# Fitting a minibinder to ImuA, swap by swap

How do you cover a protein surface where greasy side chains sit among polar groups? Burying hydrocarbon generally favors binding, but a polar group taken out of water needs a new partner. Our site on ImuA, a translesion DNA synthesis-associated protein from Thiorhodovibrio, poses this problem with its mix of tryptophans, leucines, glutamines and exposed backbone.

The target sequence: MDVVAAAGLAPVSAPGLSPGPVSPPVPRALLEELLAERGDLWRGKGETACAEPGLASGFAALDRALVGGGWPNAGLCEILTDSPGPGLALILPALARLGRQRPWILMAAPPLLPYAPALAARGLEPGRLLVVTCQPVLWVMEQALQAGSCAAVIGWIERGTMADLRRLQLASVQTRTPAFVFRPPAVATQPSPAGLRLQLGAMTPNQLELRLLKQRGRSATVKLRF

The starting design, a 92-residue minibinder: MLNFLNNLNKDKEDKLSKKDRKLLGKAVKLLFRYMDKLDKAKTKEEREKILKEFEKKFSKIAEKADKKNEWLKESFEDGAEDAREDFEELNK

Folding the sequences together gives this model.
Amino acid sequence: MDVVAAAGLAPVSAPGLSPGPVSPPVPRALLEELLAERGDLWRGKGETACAEPGLASGFAALDRALVGGGWPNAGLCEILTDSPGPGLALILPALARLGRQRPWILMAAPPLLPYAPALAARGLEPGRLLVVTCQPVLWVMEQALQAGSCAAVIGWIERGTMADLRRLQLASVQTRTPAFVFRPPAVATQPSPAGLRLQLGAMTPNQLELRLLKQRGRSATVKLRF
Amino acid sequence: MLNFLNNLNKDKEDKLSKKDRKLLGKAVKLLFRYMDKLDKAKTKEEREKILKEFEKKFSKIAEKADKKNEWLKESFEDGAEDAREDFEELNK
């Protein structure tokens, strides 16, 4: 079974195919390790900028590696991959947990159409999805982010300028809307205004390697088990 | 709503004047906000009020746009039709 099936592009409700077990309460030792990794950001709360806790990713190893303990609540996250299914599978547990204050999750130009039964099996109500196949992906994402009406905005793009991406970053921050953009791995060497960049790496039926390319000057490799 | 968004065309959008591009952006944002309000509404009467408010604001935007641009005119017509179709779908 491959990671594409886990993204809802094929049935993903088979036993043993889930984005990790329901995690027990965080052990004290792990919490202390996570706090130490975040350094001055947590200690400087009255005097320097501090990160808000992130959206739990559904993967303990990823949450330990992310500065906010999960995906950013606001600001652009770039996910670099040639593989459309694994990317969506990576963020799907967080999408399924999004509150209903904002009803819609926008998916702009997904390379494969989401399969509703598979998403429902993963806890994401299909009625929340707005799937659009527009050509101006970055512009539509920007308008949706500025409107502030979506719980999350996700786009798949091949090309984009620094200016385009900066506008997404700004809009996402302004309305506090999680924004994810999937881009080809080739752009890894280009600068980006995103606060978080990941690249999907080695993939086996049971594991997905992630490389954290940009997170406050830190890089890391994380292996997720399925 | 999906017809309006799905028919957006980058080549045509790139050729719009700055004024018309801003107007189109306002229309797209208004549509997203309209869908949010419709989802939260509990009664047909609330949805009717939301639709009428949307139609008023949307038509004001469309009136300011270049009426000689056929693609832009069709885009605004699609948006208005999508909004009414969304309303009718929720009241079935």

The binder's opening loop and first helix follow the target from L130 to W139. Its second helix runs along the target helix spanning W139 to A147, then reaches the target's P103 and W104. Throughout, residues numbered 100 or higher belong to the target, and lower numbers belong to the binder.

Each trial makes a swap or two in the best design so far, called the template. All structures are predictions, and the verdicts on binding are computed from them rather than measured.

## Trial 1: D39→Y

D39→Y renders the binder more potent in the prediction. In the second helix, the aspartate rests against the target's P103 and W104, and the tyrosine keeps both neighbors. An uncharged side chain probably suits these rings better than a carboxylate, which is costly to pull out of water. Y39 joins the template.

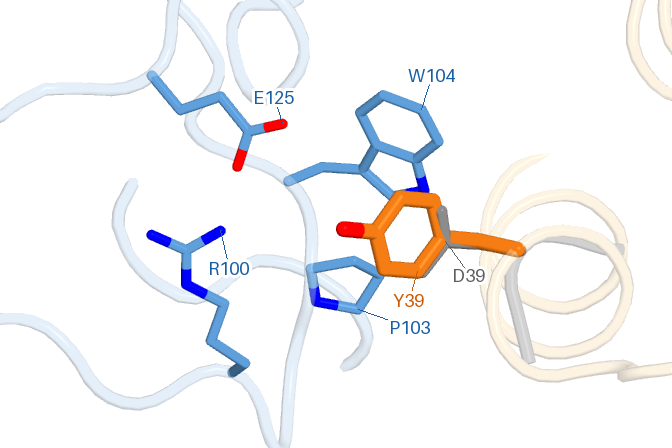
D39→Y near the target's P103 and W104, with the old side chain in gray, the new one in orange and target residues in blue. Dashes in these pictures mark polar contacts in a single prediction; the text goes by what most predictions agree on, which may be fewer bonds.

## Trial 2: K29→N

K29→N greatly weakens predicted binding. The lysine reaches from the second helix across the target's Q143, Q146 and A147, hydrogen bonding to both glutamines. Asparagine touches only A147, and elsewhere the binder's E13 loses its hydrogen bond to W139. Though polar, asparagine seems too short for the job. The template keeps K29.

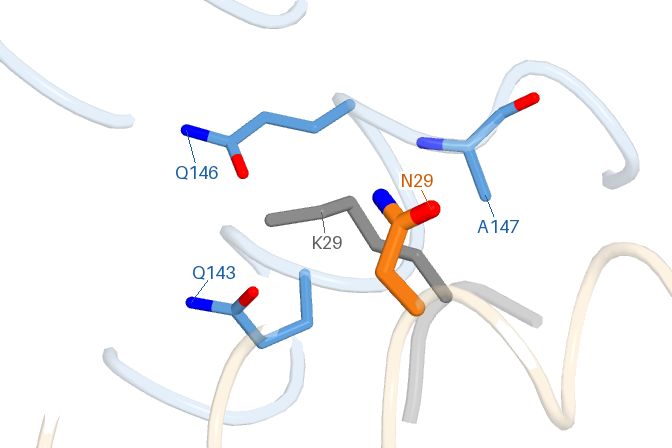
K29→N beside the target's Q143, Q146 and A147.

## Trial 3: K10→Y

With K10→Y in place, modelled binding falls. Either side chain in this first-helix position leans on the target's P136. The binder's L8 loses touch with that proline, while its F32 gains contact with A147. The bulky ring may disturb the neighboring loop, though the contacts offer no firm explanation. The swap is dropped.

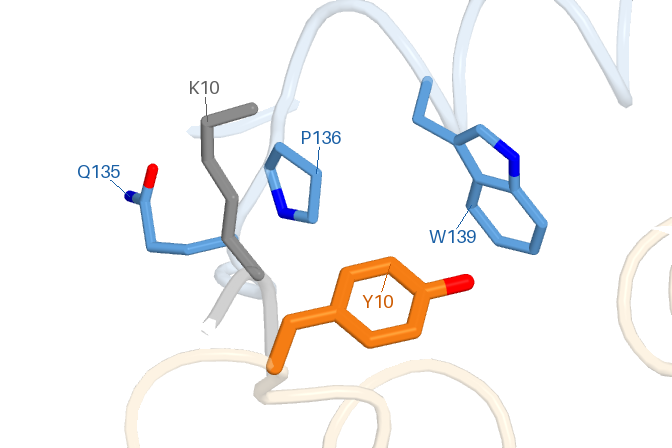
K10→Y with the target's Q135, P136 and W139.

## Trial 4: K29→M and R33→E

The variant carrying K29→M and R33→E is predicted to associate far less readily than the template. Before the swaps, K29 bonds to the target's glutamines, and R33, a helical turn away, bonds to the backbone of Q146 and A147. The variant cannot be placed reliably, so its contacts are unknown. Neither new side chain can donate those hydrogen bonds, a plausible cause, but their effects cannot be separated. Neither is kept.

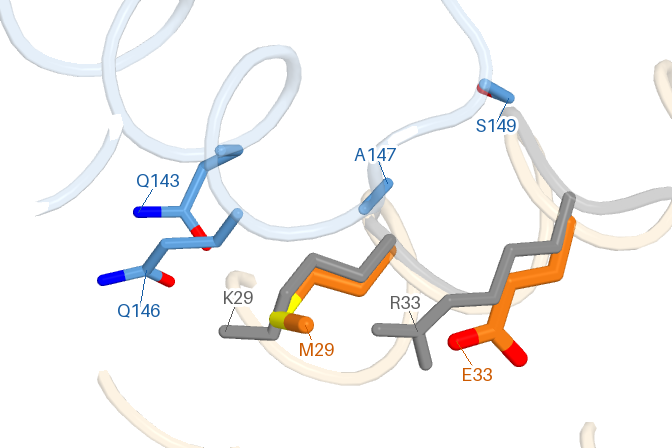
K29→M and R33→E with the target's Q143, Q146, A147 and S149.

## Trial 5: E13→A and L24→F

E13→A and L24→F together render the binder neither more nor less potent in the model. In the first helix, alanine gives up the glutamate's hydrogen bond and packing with the target's W139 and meets P136 instead. In the second, phenylalanine sits against W139 as leucine did. The binder's opening loop also gains hydrogen bonds to the target's backbone, so gains and losses may cancel. The template stays as it is.

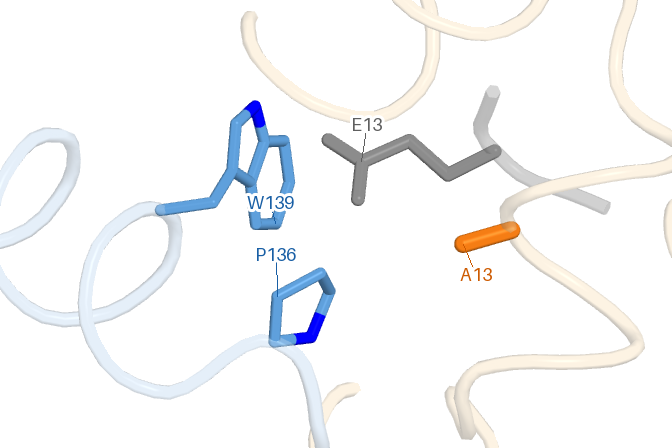
E13→A near the target's P136 and W139.

## Trial 6: R33→Y

R33→Y sharply weakens computed binding. Arginine lies against the target's A147 and hydrogen bonds to the backbone there and at Q146, whereas the tyrosine variant has no dependable bound structure. Helix ends expose carbonyl oxygens, and arginine's flexible, positively charged side chain probably serves them in a way a stiff phenol cannot. R33 stays.

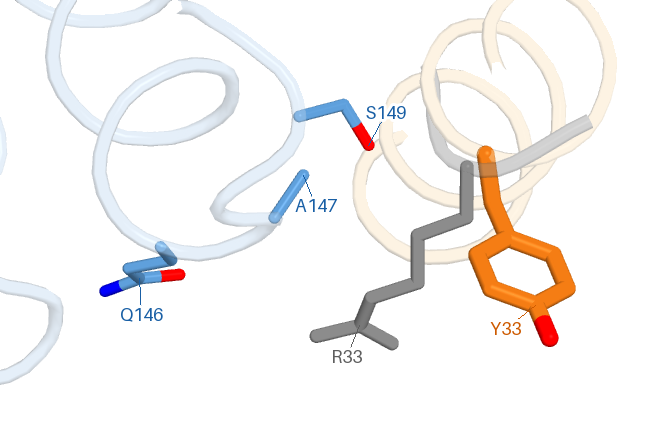
R33→Y with the target's Q146, A147 and S149.

## Trial 7: Y39→V

With Y39→V in place, predicted binding stays level. Valine keeps the tyrosine's contact with the target's W104 but no longer reaches P103. This suggests that the gain in trial 1 owes more to replacing the carboxylate beside W104 than to adding an aromatic ring. The template retains Y39.

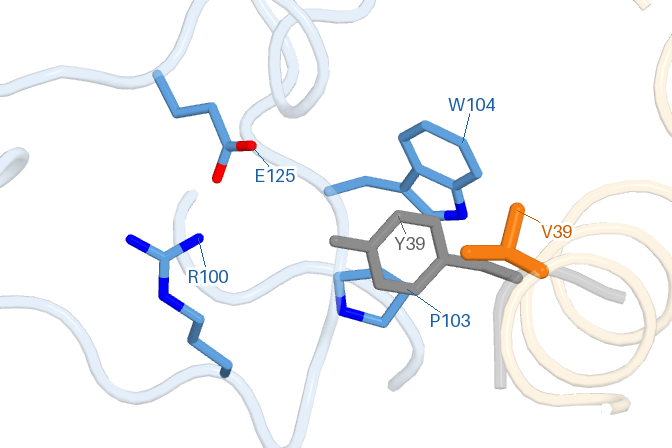
Y39→V near the target's P103 and W104.

## Trial 8: E13→F

The E13→F variant is expected to associate more readily than the template. Glutamate's hydrogen bond to the target's W139 goes, but phenylalanine lies against both W139 and P136. Alanine, in trial 5, reaches only the proline. A nonpolar side chain large enough to span the two rings appears to be worth more than the hydrogen bond. F13 is carried forward.

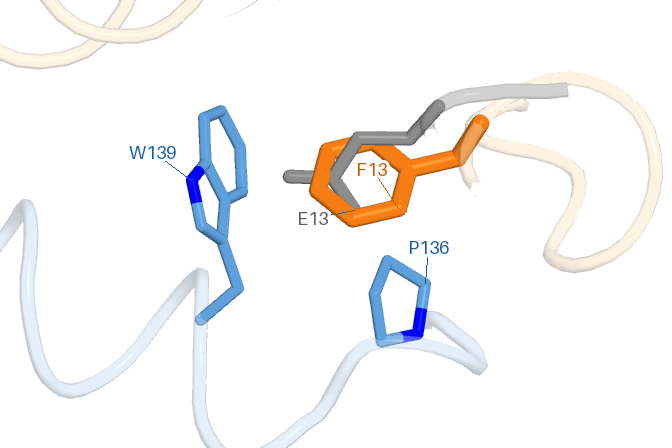
E13→F beside the target's P136 and W139.

## Trial 9: K29→T

K29→T is predicted to render the binder less potent. Threonine still touches the target's Q143 and A147, but it loses Q146 and makes neither of lysine's hydrogen bonds. As with asparagine, the likely trouble is a polar group held too close to the binder's helix to bond with the glutamines. The swap is set aside.

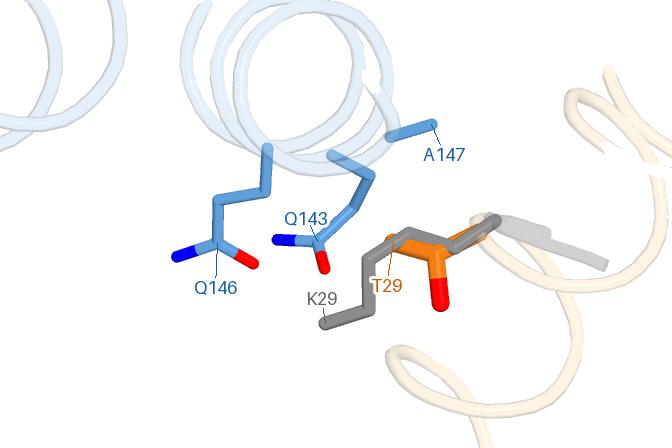
K29→T with the target's Q143, Q146 and A147.

## Trial 10: F32→P

F32→P severely weakens modelled binding. From the second helix, phenylalanine fills a nonpolar patch formed by the target's L106, L130, A144, A147 and C150. Proline meets L130, S149 and C150, and the binder's opening loop loses contacts with V132, T133 and W139. Because proline lacks the backbone NH that a helix relies on, distortion may matter more here than lost bulk. The template is unchanged.

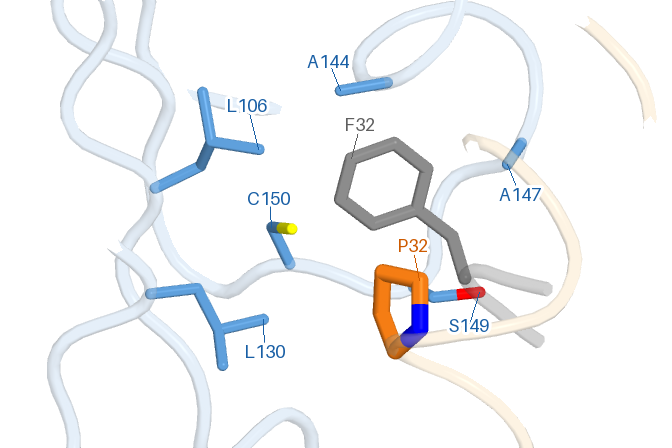
F32→P among the target's L106, L130, A144, A147, S149 and C150.

## Trial 11: K10→Q and F32→L

With K10→Q and F32→L in place, computed binding rises. Where lysine simply touches the target's Q135, Q10 hydrogen bonds to it through the binder's backbone. Leucine covers less of the nonpolar patch than phenylalanine, keeping A144 and A147, but its backbone gains a hydrogen bond to S149. The binder's L8 also forms a backbone-to-backbone bond with Q135. The chains may be settling together more comfortably, though neither swap can claim the credit alone. Both enter the template.

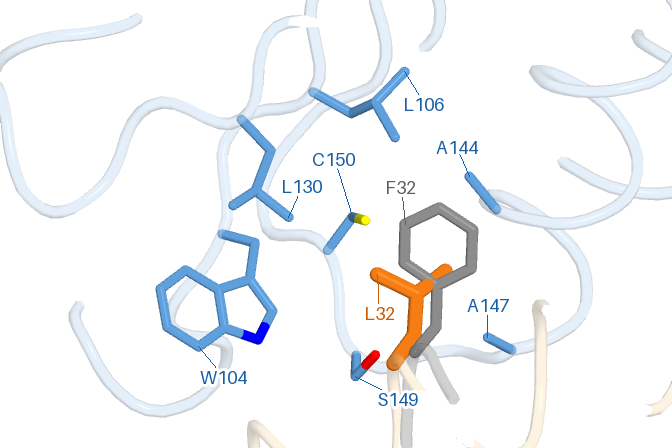
F32→L with the target's L106, L130, A144, A147, S149 and C150.

## Trial 12: L8→W and R33→S

The variant with L8→W and R33→S associates less readily than the template in the prediction. In the opening loop, tryptophan keeps the target's P136 and adds W139, but the backbone bond to Q135 disappears. Serine loses arginine's bonds to Q146 and A147 and only grazes S149. Trial 6 makes the missing arginine a natural suspect, although either swap could contribute. Both are discarded.

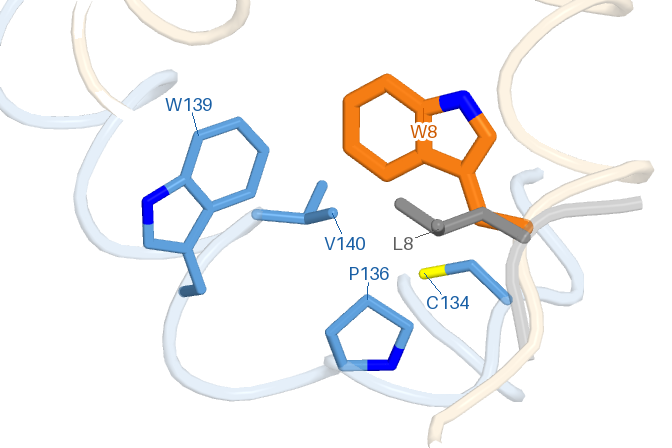
L8→W near the target's C134, P136, W139 and V140.

## Trial 13: L32→E and M35→V

L32→E and M35→V render the binder far less potent in the model. In the template's second helix, L32 rests on the target's A144 and A147, and M35 on W104. No trustworthy arrangement emerges for the variant. Pushing a charge into a nonpolar patch is a likely penalty, but valine is also shorter than methionine and less suited to helices. Neither swap survives.

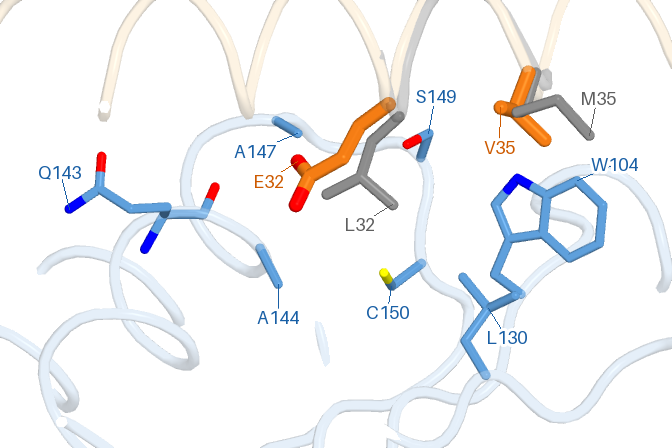
L32→E and M35→V, overlaid on the template's pose, with the target's W104, L130, A144 and A147.

## Trial 14: K29→R

K29→R leaves predicted binding essentially unchanged. Arginine lies across the target's Q143, Q146 and A147 and hydrogen bonds to both glutamines, while lysine in the current template bonds only to Q146. Set beside asparagine and threonine, this suggests that the position needs a long side chain with a donor at its tip. K29 remains.

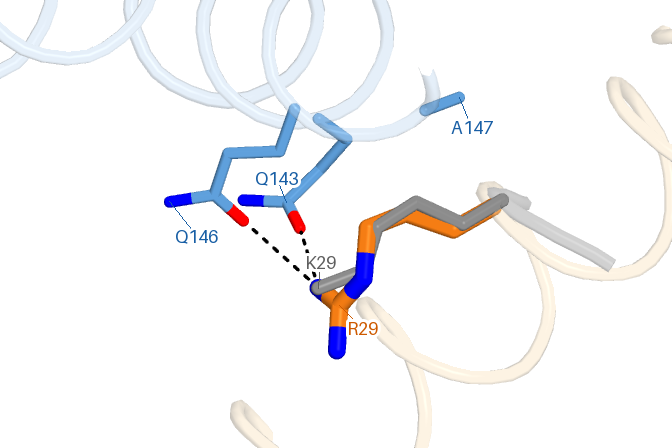
K29→R beside the target's Q143, Q146 and A147.

## Trial 15: E53→D

With E53→D in place, modelled binding holds steady. This position lies in the binder's third helix, and neither acid makes lasting contact with the target. Shortening a side chain away from the interface while keeping its charge presumably changes little that the target can sense. The template keeps E53.

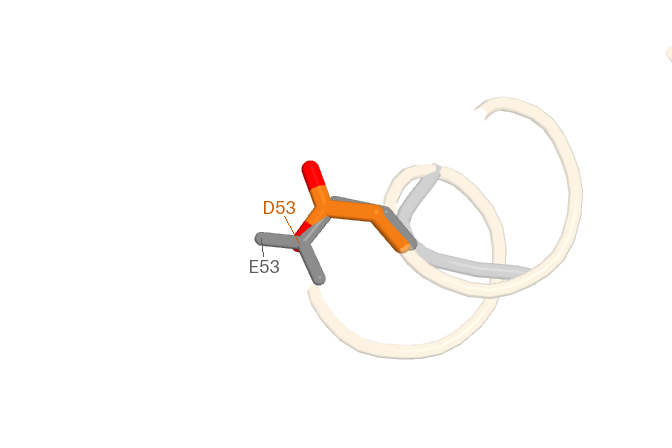
E53→D, with no target residue near enough to be drawn.

## Trial 16: N9→D

The N9→D variant is predicted to associate about as readily as the template. Asparagine and aspartate are similar in shape, and both touch the target's Q135 from the binder's opening loop. That contact apparently tolerates a negative charge without profiting from it. The swap is not adopted.

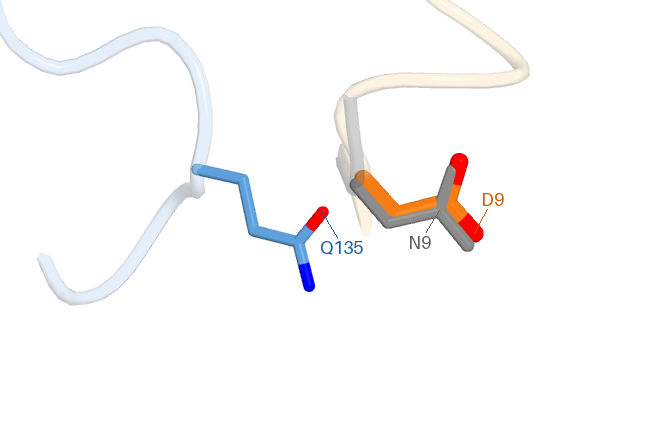
N9→D next to the target's Q135.

## Trial 17: R21→K

R21→K makes no real difference to the binder's predicted potency. Arginine, in the second helix, rests against the target's W139, while lysine only brushes it. The binder's F13, L24 and V28 also cover that tryptophan, which may make this contact dispensable. R21 stays.

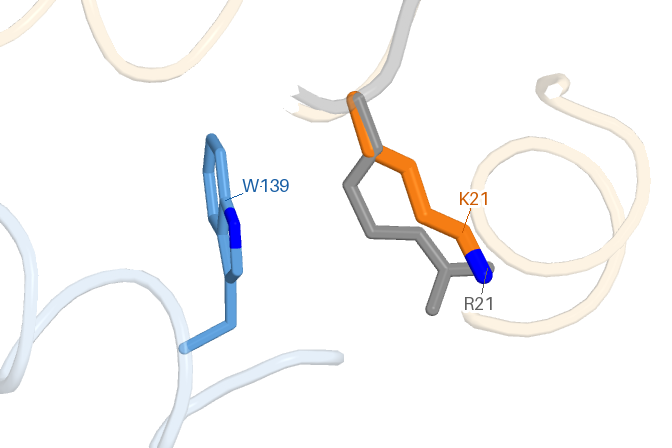
R21→K near the target's W139.

## Trial 18: L32→V

L32→V leaves computed binding about where it was. Valine keeps the target's A147 but loses A144 and the backbone bond to S149. Meanwhile, the backbone of the binder's M35 gains a hydrogen bond to W104, perhaps compensating. A smaller nonpolar residue seems adequate here, and the template keeps L32.

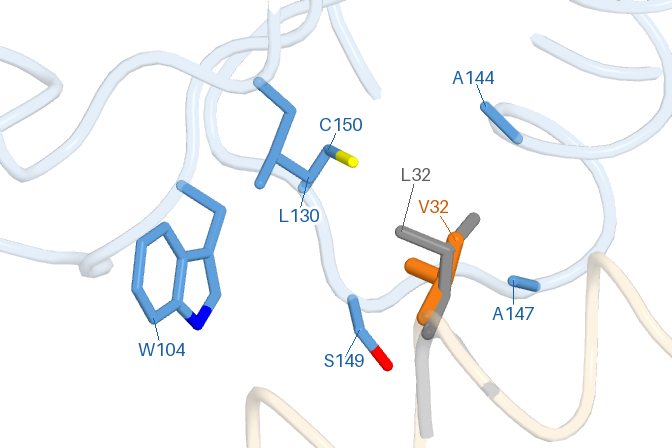
L32→V with the target's W104, A144, A147 and S149.

## The resulting design

The best design is the one from trial 11, carrying K10→Q, E13→F, F32→L and D39→Y. It is predicted to bind far better than the start, and its interface is modelled with confidence.

Its sequence: MLNFLNNLNQDKFDKLSKKDRKLLGKAVKLLLRYMDKLYKAKTKEEREKILKEFEKKFSKIAEKADKKNEWLKESFEDGAEDAREDFEELNK

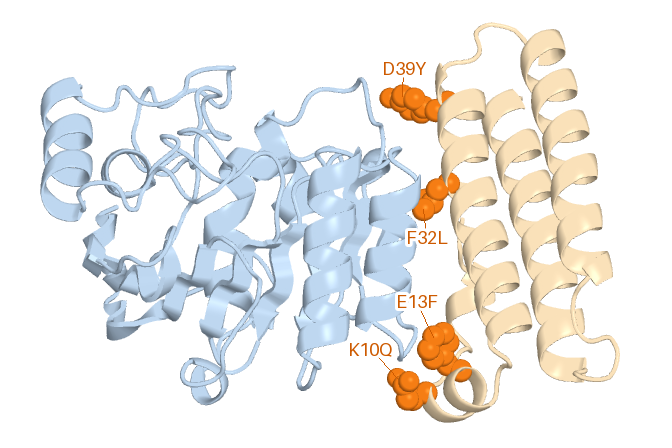
The whole final complex, with the target in pale blue, the binder in pale orange and side chains that differ from the start as orange spheres.

## What this target wants from a binder

The predictions favor long, positively charged hydrogen-bond donors facing the end of the target's helix. Binder position 29 takes lysine or arginine to reach Q143 and Q146, and shorter polar residues do worse. Position 33 favors arginine against the backbone of Q146 and A147. Every variant lacking it loses ground, although only tyrosine is tested alone.

On either side of these polar anchors, the models prefer nonpolar side chains to acids against the target's tryptophans. Phenylalanine at binder position 13 spans P136 and W139, while tyrosine or valine at 39 covers W104. Position 32 favors a hydrophobic residue near A144 and A147, but it need not be large: leucine and valine perform alike.

The binder's opening loop and Q10 add hydrogen bonds at T133 and Q135, though the glutamine's own benefit is unproven. Conservative swaps at binder positions 9, 21 and 53 change little. The predictions argue against shortening the donors at 29 and 33, putting tyrosine at 10 or 33, and placing proline or, on less direct evidence, a negative charge at 32.